The target is a DsrE family protein from a Nitrospinota bacterium: MAKKLGILLFNGPDSQDVHTAIGLAESALARGVEVDIFMMHKAVLNSAVPALEALADKGARITVCAHNADQLKAARSEKFHYGSQYDHANIVADSDRYLAFV

The starting antibody Fv, numbered sequentially along each chain: VH: EVQLQQPGPVLVKPGPSVKISCKASGFTFTKYAIHWVKQSHGKSLEWIGLVEGADGVTYYNQQFKGKATLTVDTSSSTAYMDLNSLTSEDSAVYYCTRDDRRYYYFDVWGTGTTVTVSS VL: QIVLTQSPALMAASPGEKVTITCSVSSSIATWVFHWYQQKSETSPKPWIYGAKNLASGVPVRFSGSGSGTSYSLTISSMEAEDAATYYCQQYYNGVFTFGGGTKLEIK

Folding the sequences together gives this model.
């Protein structure tokens, strides 16, 4: 199986975290590493960042906490998966490397 | 060799509870969640909930909250489902199963336990 | 909650026929959380196709899966007697796992 990089994003668009995570994800994908990004809390607002949809087009899995997205009225994309804390637990359990931006 | 073992059929009366075991072997129990699925006679499969093998954290289908209680005994690699307040609508085959943690599909299924609730 | 609607509920096919079973999803989901199971009489379901298109271990290559968004299908290129079974689709979304109602496939 290919190696997997898991990424947690917690901070919203007023942080550079999403852009750093996109750069790491693009590098990982170029090396044949699977990428799984989970966005929770204010990070769900990063859904409006066009580069995340582009990252999904390149094969990254992007999971958005559905509850936080509803609460904060985050933009929706058909390219994202909407999930819960169980998704986060699975990403942690399945990833070979895991990075948290908090 | 990866297995989930369940007891054979049980016949119970309405009203009390029943507890069904799911013994895991051939894999590291604490790395997985055990799910429970109901299959009513001639009907589709219904997801009941899950319990994490490592720490017993649970997530339930809202329809089964209050009906089912999921627990684990990590030292014996065994998951349990307790069904309370039994009625004839609880008569079904109950499976324990394991999700693969990557795609969220059930890659290993228990043998199933038929519960018959009769007066 | 996501509803999976399988079609047809019951069908029969002769040996060698192409078979297609469909599963409609009430709103769009990611393809990697969509799956198929085979269940034969009095046995547990078996994983059959995962992530919409990947064959589970031991599944014959005459089976294939396709689809995205709200529409998915399982195809058998040439029906064999051993393929008679009930097929269930399953998905995961927002902490909830749901199944389709099943398609019973019989051999003529």
């Amino acid at each position: 199986m290919a190696k997997k990089l898991g990424i947690l994003l917690f901070n919203g668009p007023d942080s550079q975290d999403v852009h750093t995570a996109i750069g790491l994800a693009e590098s990982a994908l170029a090396r044949g590493v699977e990428v799984d990004i989970f966005m929770m809390h204010k990070a769900v607002l990063n859904s409006a960042v066009p580069a995340l949809e582009a990252l999904a087009d390149k094969g990254a899995r992007i999971t958005v906490c559905a509850h936080n997205a509803d609460q904060l009225k985050a933009a929706r994309s058909e390219k994202f998966h909407y999930g819960s804390q169980y998704d986060h637990a699975n990403i942690v359990a399945d990833s070979d490397r895991y990075l948290a931006f908090v | 060799e990866v297995q989930l073992q369940q007891p054979g059929p049980v016949l119970v009366k309405p009203g009390p509870s029943v507890k069904i075991s799911c013994k895991a072997s051939g894999f590291t129990f604490t790395k997985y969640a055990i799910h429970w699925v109901k299959q009513s006679h001639g009907k589709s499969l219904e997801w009941i909930g899950l319990v994490e093998g490592a720490d017993g954290v649970t997530y339930y289908n809202q329809q089964f909250k209050g009906k089912a209680t999921l627990t684990v005994d990590t030292s014996s690699s065994t998951a349990y489902m307790d069904l309370n307040s039994l009625t004839s609508e609880d008569s079904a085959v109950y499976y324990c199963t394991r999700d693969d943690r990557r795609y969220y599909y059930f890659d290993v299924w228990g043998t199933g336990t038929t519960v018959t609730v009769s007066s | 909650q996501i509803v999976l609607t399988q079609s047809p509920a019951l069908m029969a096919a002769s040996p060698g026929e192409k078979v297609t079973i469909t599963c409609s999803v009430s709103s769009s989901i990611a393809t990697w959380v969509f799956h198929w199971y085979q269940q034969k009489s009095e046995t547990s379901p078996k994983p059959w196709i995962y992530g919409a298109k990947n064959l589970a271990s031991g599944v014959p290559v005459r089976f294939s899966g396709s689809g995205s968004g709200t529409s998915y299908s399982l195809t058998i290129s040439s029906m064999e007697a051993e393929d008679a079974a009930t097929y269930y689709c399953q998905q995961y979304y927002n902490g909830v796992f749901t199944f389709g109602g099943g398609t019973k496939l019989e051999i003529k």

All structures and outcomes here were computed rather than measured, and real binding may differ.

The light-chain Tyr93→Ile design seemed, in prediction, to bind about as strongly as the parent (the best design so far, here the starting Fv). In CDR-L3, Tyr93 had rested against target Tyr82, whereas isoleucine only grazed Tyr82 and His81. That ring contact appeared dispensable, and the parent was kept.

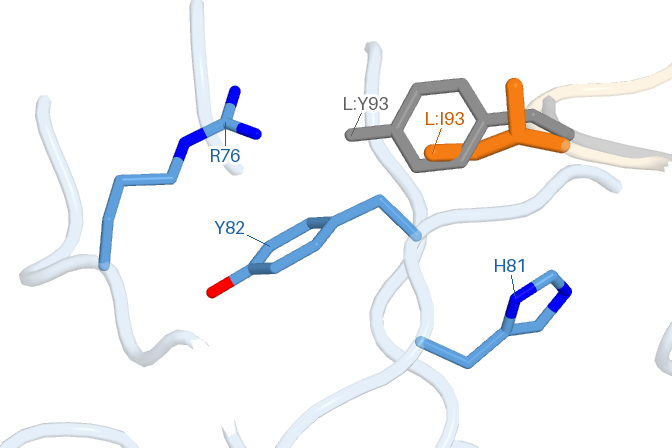
Light-chain Tyr93→Ile, with the old side chain in gray, the new one in orange, and target Arg76, His81 and Tyr82 in blue. In every panel, a dashed line is a polar contact in that particular model; the description keeps to bonds found in a majority of the models.

Carrying light-chain Tyr93→Phe, the Fv was predicted to bind like the parent. The ring still lay against target Tyr82, so the hydroxyl seemed to add little. Elsewhere, heavy-chain His35 gained a hydrogen bond to target Tyr86, while heavy-chain Tyr104 lost one to target Asp87.

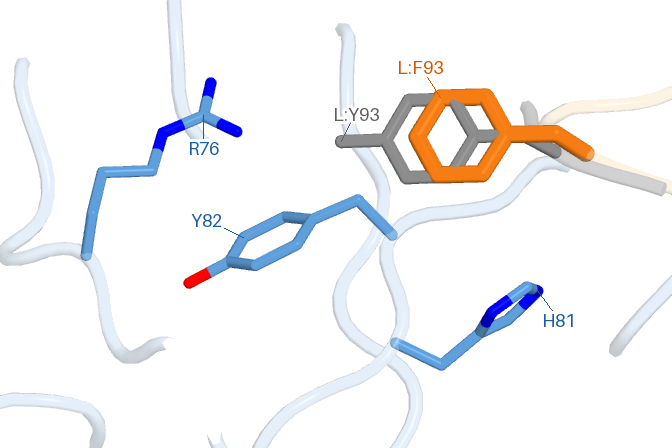
Light-chain Tyr93→Phe with target Arg76, His81 and Tyr82.

With light-chain Asn94→Thr, modelled binding held steady. This CDR-L3 asparagine had touched target Ala66 and formed a backbone-to-backbone hydrogen bond with target Tyr82. Threonine preserved both and added contact with Tyr82, to no evident benefit.

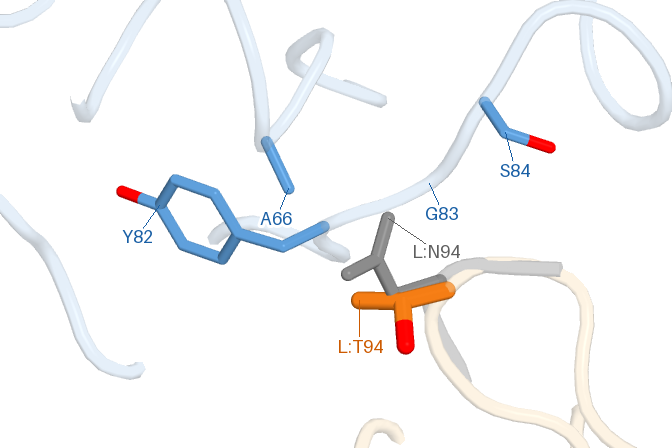
Light-chain Asn94→Thr with target Ala66, Tyr82, Gly83 and Ser84.

If tested, light-chain Asn94→Phe was expected to come out level with the parent. The larger ring reached target His67 as well as Ala66, and the backbone bond to target Tyr82 survived. A main-chain bond needs no particular side chain, which probably explained the tolerance.

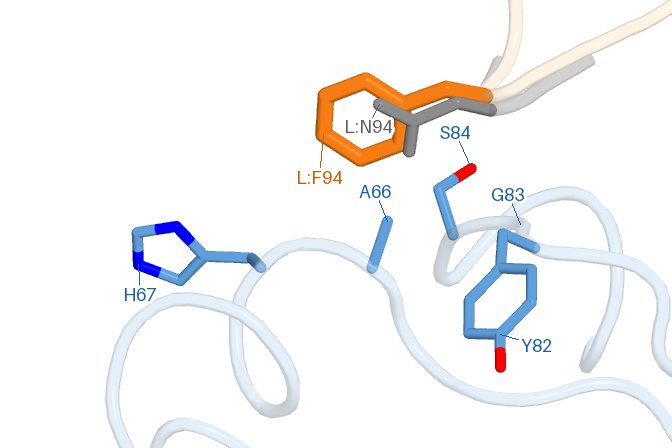
Light-chain Asn94→Phe with target Ala66, His67 and Tyr82 through Ser84.

After heavy-chain Ala33→Gly, computed affinity held. The alanine methyl in CDR-H1 had touched target Tyr86, and glycine made no lasting contact. Several other Fv side chains still surrounded that tyrosine, perhaps making the methyl expendable.

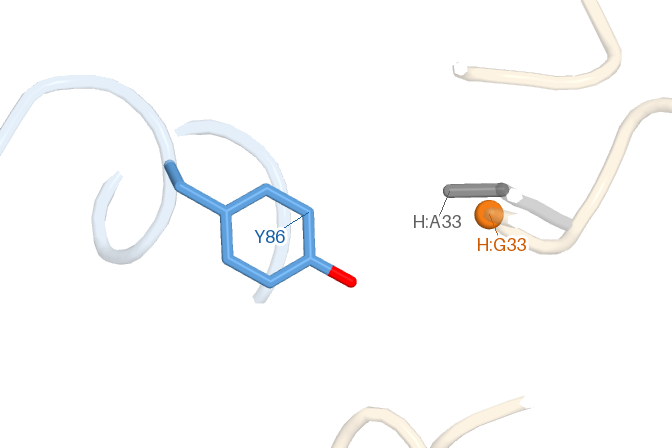
Heavy-chain Ala33→Gly with target Tyr86.

The light-chain Asn94→Trp design appeared in the model to bind about as strongly as the parent. The indole extended past target Ala66 to His67 and Asp70, with the backbone bond to Tyr82 intact. Covering more surface here brought no clear gain, so Asn94 stayed.

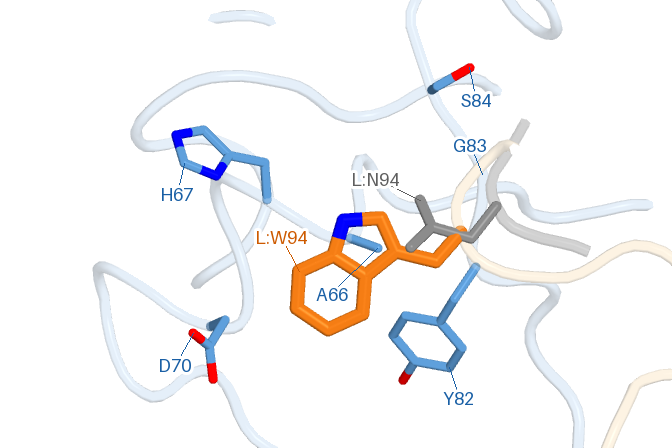
Light-chain Asn94→Trp with target Ala66, His67, Asp70 and Tyr82 through Ser84.

Carrying heavy-chain Leu50→Phe, the Fv was predicted to bind worse than the parent. Both side chains at this CDR-H2 position met target Tyr86. With phenylalanine, however, heavy-chain Tyr59 lost its contact with Tyr86, and heavy-chain Tyr104 lost its hydrogen bond to target Asp87. The bulkier, stiffer ring may have fitted poorly beside Tyr86, and it was not kept.

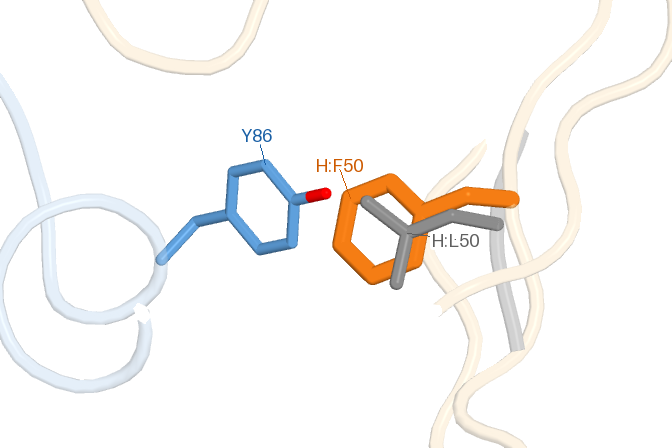
Heavy-chain Leu50→Phe with target Tyr86.

With light-chain Tyr93→His, predicted binding was essentially unchanged. The imidazole took over the contact with target Tyr82, and the other contacts stayed as they were. A smaller, more polar ring seemed to serve equally well.

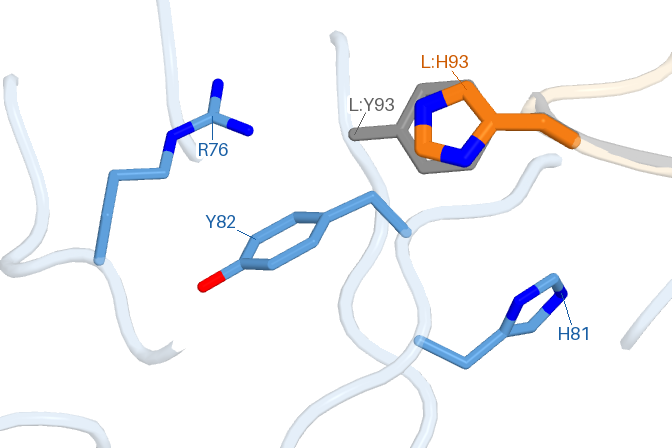
Light-chain Tyr93→His with target Arg76, His81 and Tyr82.

A design combining heavy-chain Leu50→Gly and Tyr59→Thr was expected to fall behind the parent. Both original CDR-H2 side chains had lain against target Tyr86, and neither replacement held contact with it. Heavy-chain Arg102 also exchanged a backbone hydrogen bond with target Arg61 for a bond to the backbone of target Ala2. Lost hydrophobic cover around Tyr86 was the likely cost, though the two mutations could not be separated. Both were dropped.

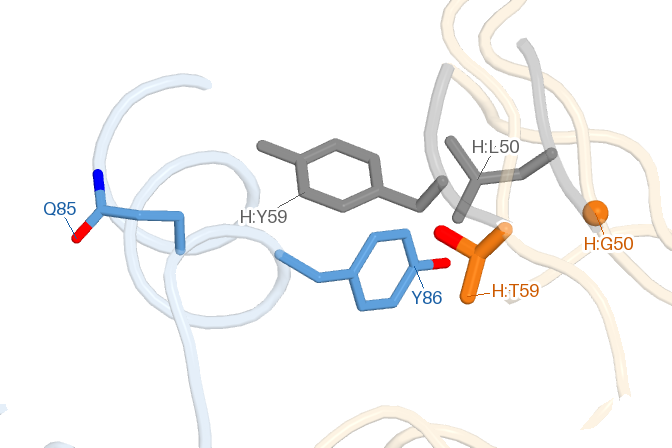
Heavy-chain Leu50→Gly and Tyr59→Thr with target Gln85 and Tyr86.

As a result of heavy-chain Glu52→Ser together with light-chain Ala56→Thr, computed affinity increased. Glu52 in CDR-H2 had only skimmed target Tyr86 and Ala89, and serine made no stable contact. Position 56 in CDR-L2 stayed clear of the target with either residue.

The contact changes lay mostly elsewhere. Heavy-chain Arg101 traded a hydrogen bond to target Asn90 for a salt bridge with target Asp94, and heavy-chain Tyr104 lost its bond to target Asp87. Light-chain Ala30 met target His81, and light-chain Tyr93 bonded to target Arg76. Removing an unpaired carboxylate near Tyr86 may have helped, but neither mutation was tried alone. Both went into the new parent.

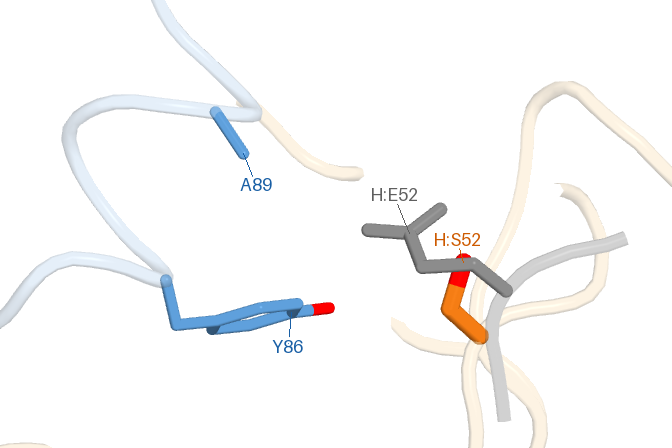
Heavy-chain Glu52→Ser with target Tyr86 and Ala89.

The heavy-chain Leu50→Ala design seemed, in prediction, to bind less strongly than this parent. Alanine no longer reached target Tyr86, and heavy-chain Tyr104 lost a hydrogen bond to target Asn90. Heavy-chain His35 gained contact and a hydrogen bond with Tyr86, apparently without making up the loss. Leucine was retained, its size seemingly a better fit than either alanine or phenylalanine.

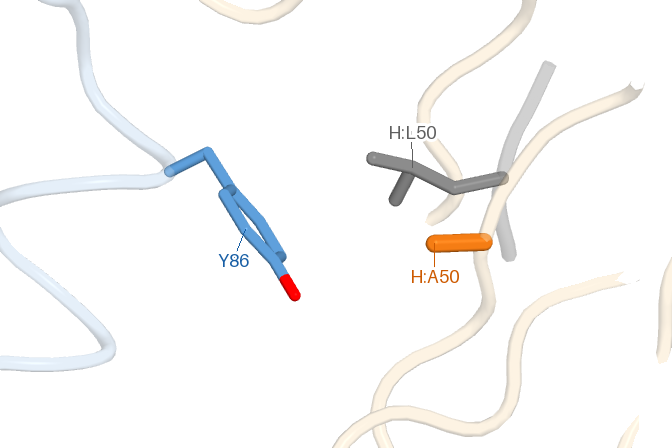
Heavy-chain Leu50→Ala with target Tyr86.

Carrying light-chain Tyr93→Met, the Fv was modelled to bind like the parent. Methionine kept the contact with target Tyr82 but gave up the tyrosine's hydrogen bond to target Arg76. Neither that bond nor an aromatic ring appeared essential, and the parent stood.

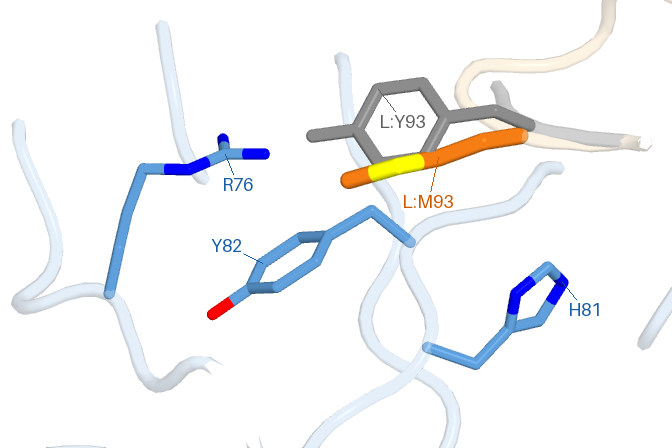
Light-chain Tyr93→Met with target Arg76, His81 and Tyr82.

With light-chain Tyr92→His, predicted binding improved. The CDR-L3 tyrosine had lain against target His81 and Asp87 and hydrogen-bonded to Asp87. Histidine kept only the His81 contact in this model, while heavy-chain Tyr103 gained a hydrogen bond to target Arg61. A compact polar ring may have suited these polar neighbours, although the contacts alone did not explain the gain. This design became the parent.

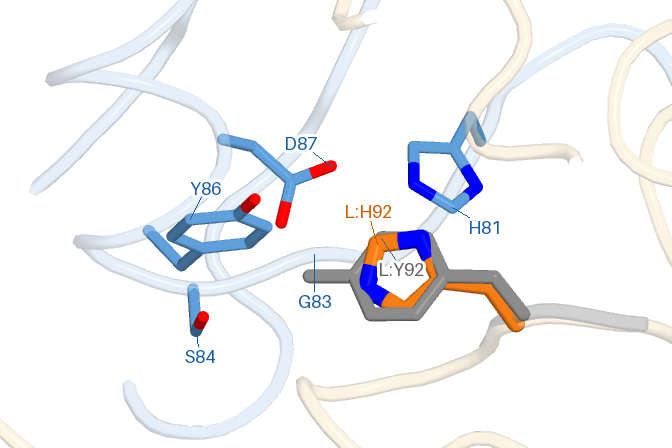
Light-chain Tyr92→His with target His81, Gly83, Ser84, Tyr86 and Asp87.

If tested together, heavy-chain Ala33→Val and Tyr104→Phe were expected to come out behind the parent. Valine still touched target Tyr86. In CDR-H3, phenylalanine kept the contacts with target Tyr86, Asp87 and Asn90 but could not hydrogen-bond to Asn90. Crowding by the branched valine or loss of the hydroxyl could have been responsible, and neither mutation was kept.

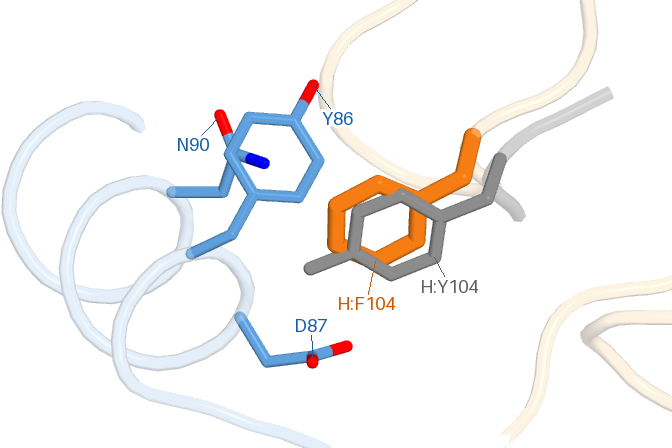
Heavy-chain Tyr104→Phe with target Tyr86, Asp87 and Asn90.

As a result of heavy-chain Asp100→Ser, computed affinity rose. Neither residue at this CDR-H3 position made lasting contact with the target, so the effect was presumably indirect. Heavy-chain His35 now touched and hydrogen-bonded to target Tyr86, and heavy-chain Arg101 met target Ala93, while heavy-chain Tyr103 let go of target Arg61. Removing a negative charge may have reshaped the loop or favored its approach to target Glu34 and Asp94. Ser100 was carried forward.

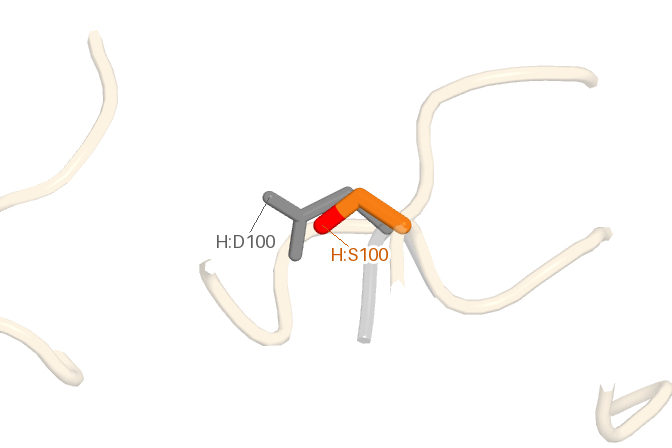
Close-up of heavy-chain Asp100→Ser, with no target residue near enough to be drawn.

The light-chain Thr56→Val design appeared in the model to bind about as strongly as the parent. Neither side chain engaged the target, and no other contacts changed. The threonine hydroxyl therefore seemed unimportant to the earlier paired gain, but Thr56 remained.

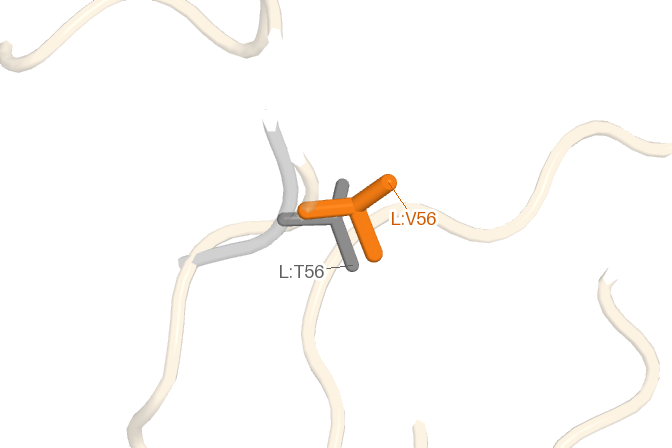
Close-up of light-chain Thr56→Val, with no target residue near enough to be drawn.

Carrying heavy-chain Tyr104→Ala, the Fv was predicted to bind like the parent. Tyrosine had spanned target Tyr86, Asp87 and Asn90 and bonded to the Asp87 backbone, whereas alanine touched only Tyr86. Light-chain His92 gained contact with Tyr86 as heavy-chain Ala33 and His35 lost theirs. The contacts did not explain this tolerance. It hinted that Val33 had been the liability in the earlier pair, though the parents differed. The mutation was not adopted.

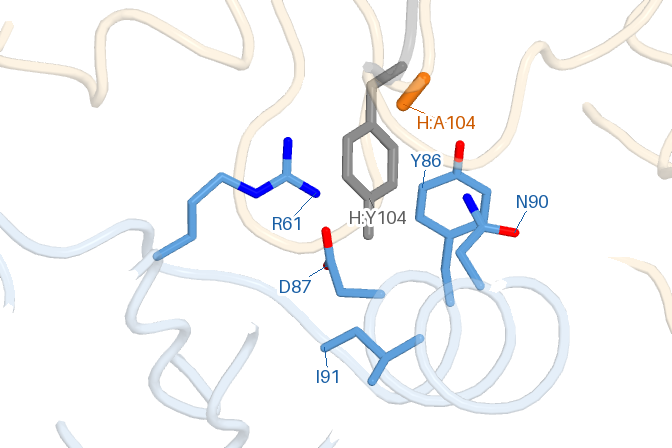
Heavy-chain Tyr104→Ala with target Arg61, Tyr86, Asp87, Asn90 and Ile91.

The best design overall carried heavy-chain Glu52→Ser and Asp100→Ser with light-chain Ala56→Thr and Tyr92→His. It was predicted to bind far better than the starting Fv, with a confidently modelled interface.

Its sequence was: VH: EVQLQQPGPVLVKPGPSVKISCKASGFTFTKYAIHWVKQSHGKSLEWIGLVSGADGVTYYNQQFKGKATLTVDTSSSTAYMDLNSLTSEDSAVYYCTRDSRRYYYFDVWGTGTTVTVSS VL: QIVLTQSPALMAASPGEKVTITCSVSSSIATWVFHWYQQKSETSPKPWIYGAKNLTSGVPVRFSGSGSGTSYSLTISSMEAEDAATYYCQQHYNGVFTFGGGTKLEIK

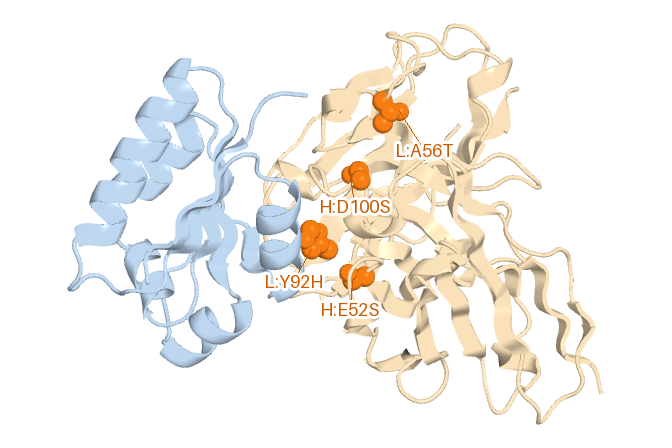
The final complex, with the target in pale blue, the Fv in pale orange and the side chains that differ from the start as orange spheres.

The predictions favored a close-fitting pocket around target Tyr86. Heavy-chain Ala33, His35, Leu50, Tyr59 and Tyr104 and light-chain Phe97 lined it, while heavy-chain His35 and Asp99 supplied hydrogen bonds. Heavy-chain position 50 appeared to need a medium-sized hydrophobic side chain, with leucine the best tried, whereas heavy-chain Ala33 and Tyr104 could each be shortened.

The models also placed positive charge opposite the target's acidic residues. Heavy-chain Arg101 and Arg102 both formed salt bridges with target Asp94, and Arg102 also paired with Glu34 despite the nearby target Lys4. Neither arginine was mutated, so their importance was inferred from contacts alone. Serine was favored over an acidic residue at heavy-chain position 100, and possibly at 52.

In the light chain, the predictions favored histidine at position 92, which in the final model hydrogen-bonded to target His81 and Asp87. Light-chain Ala30, Trp32 and Val33 also lay against His81. Positions 93 and 94 accepted varied side chains, with the backbone bond from 94 to target Tyr82 preserved in each substitution there, and extra bulk at 94 offered no predicted gain. The changes to avoid were shrinking or enlarging heavy-chain Leu50, stripping the CDR-H2 cover from target Tyr86, and combining heavy-chain Val33 with Phe104.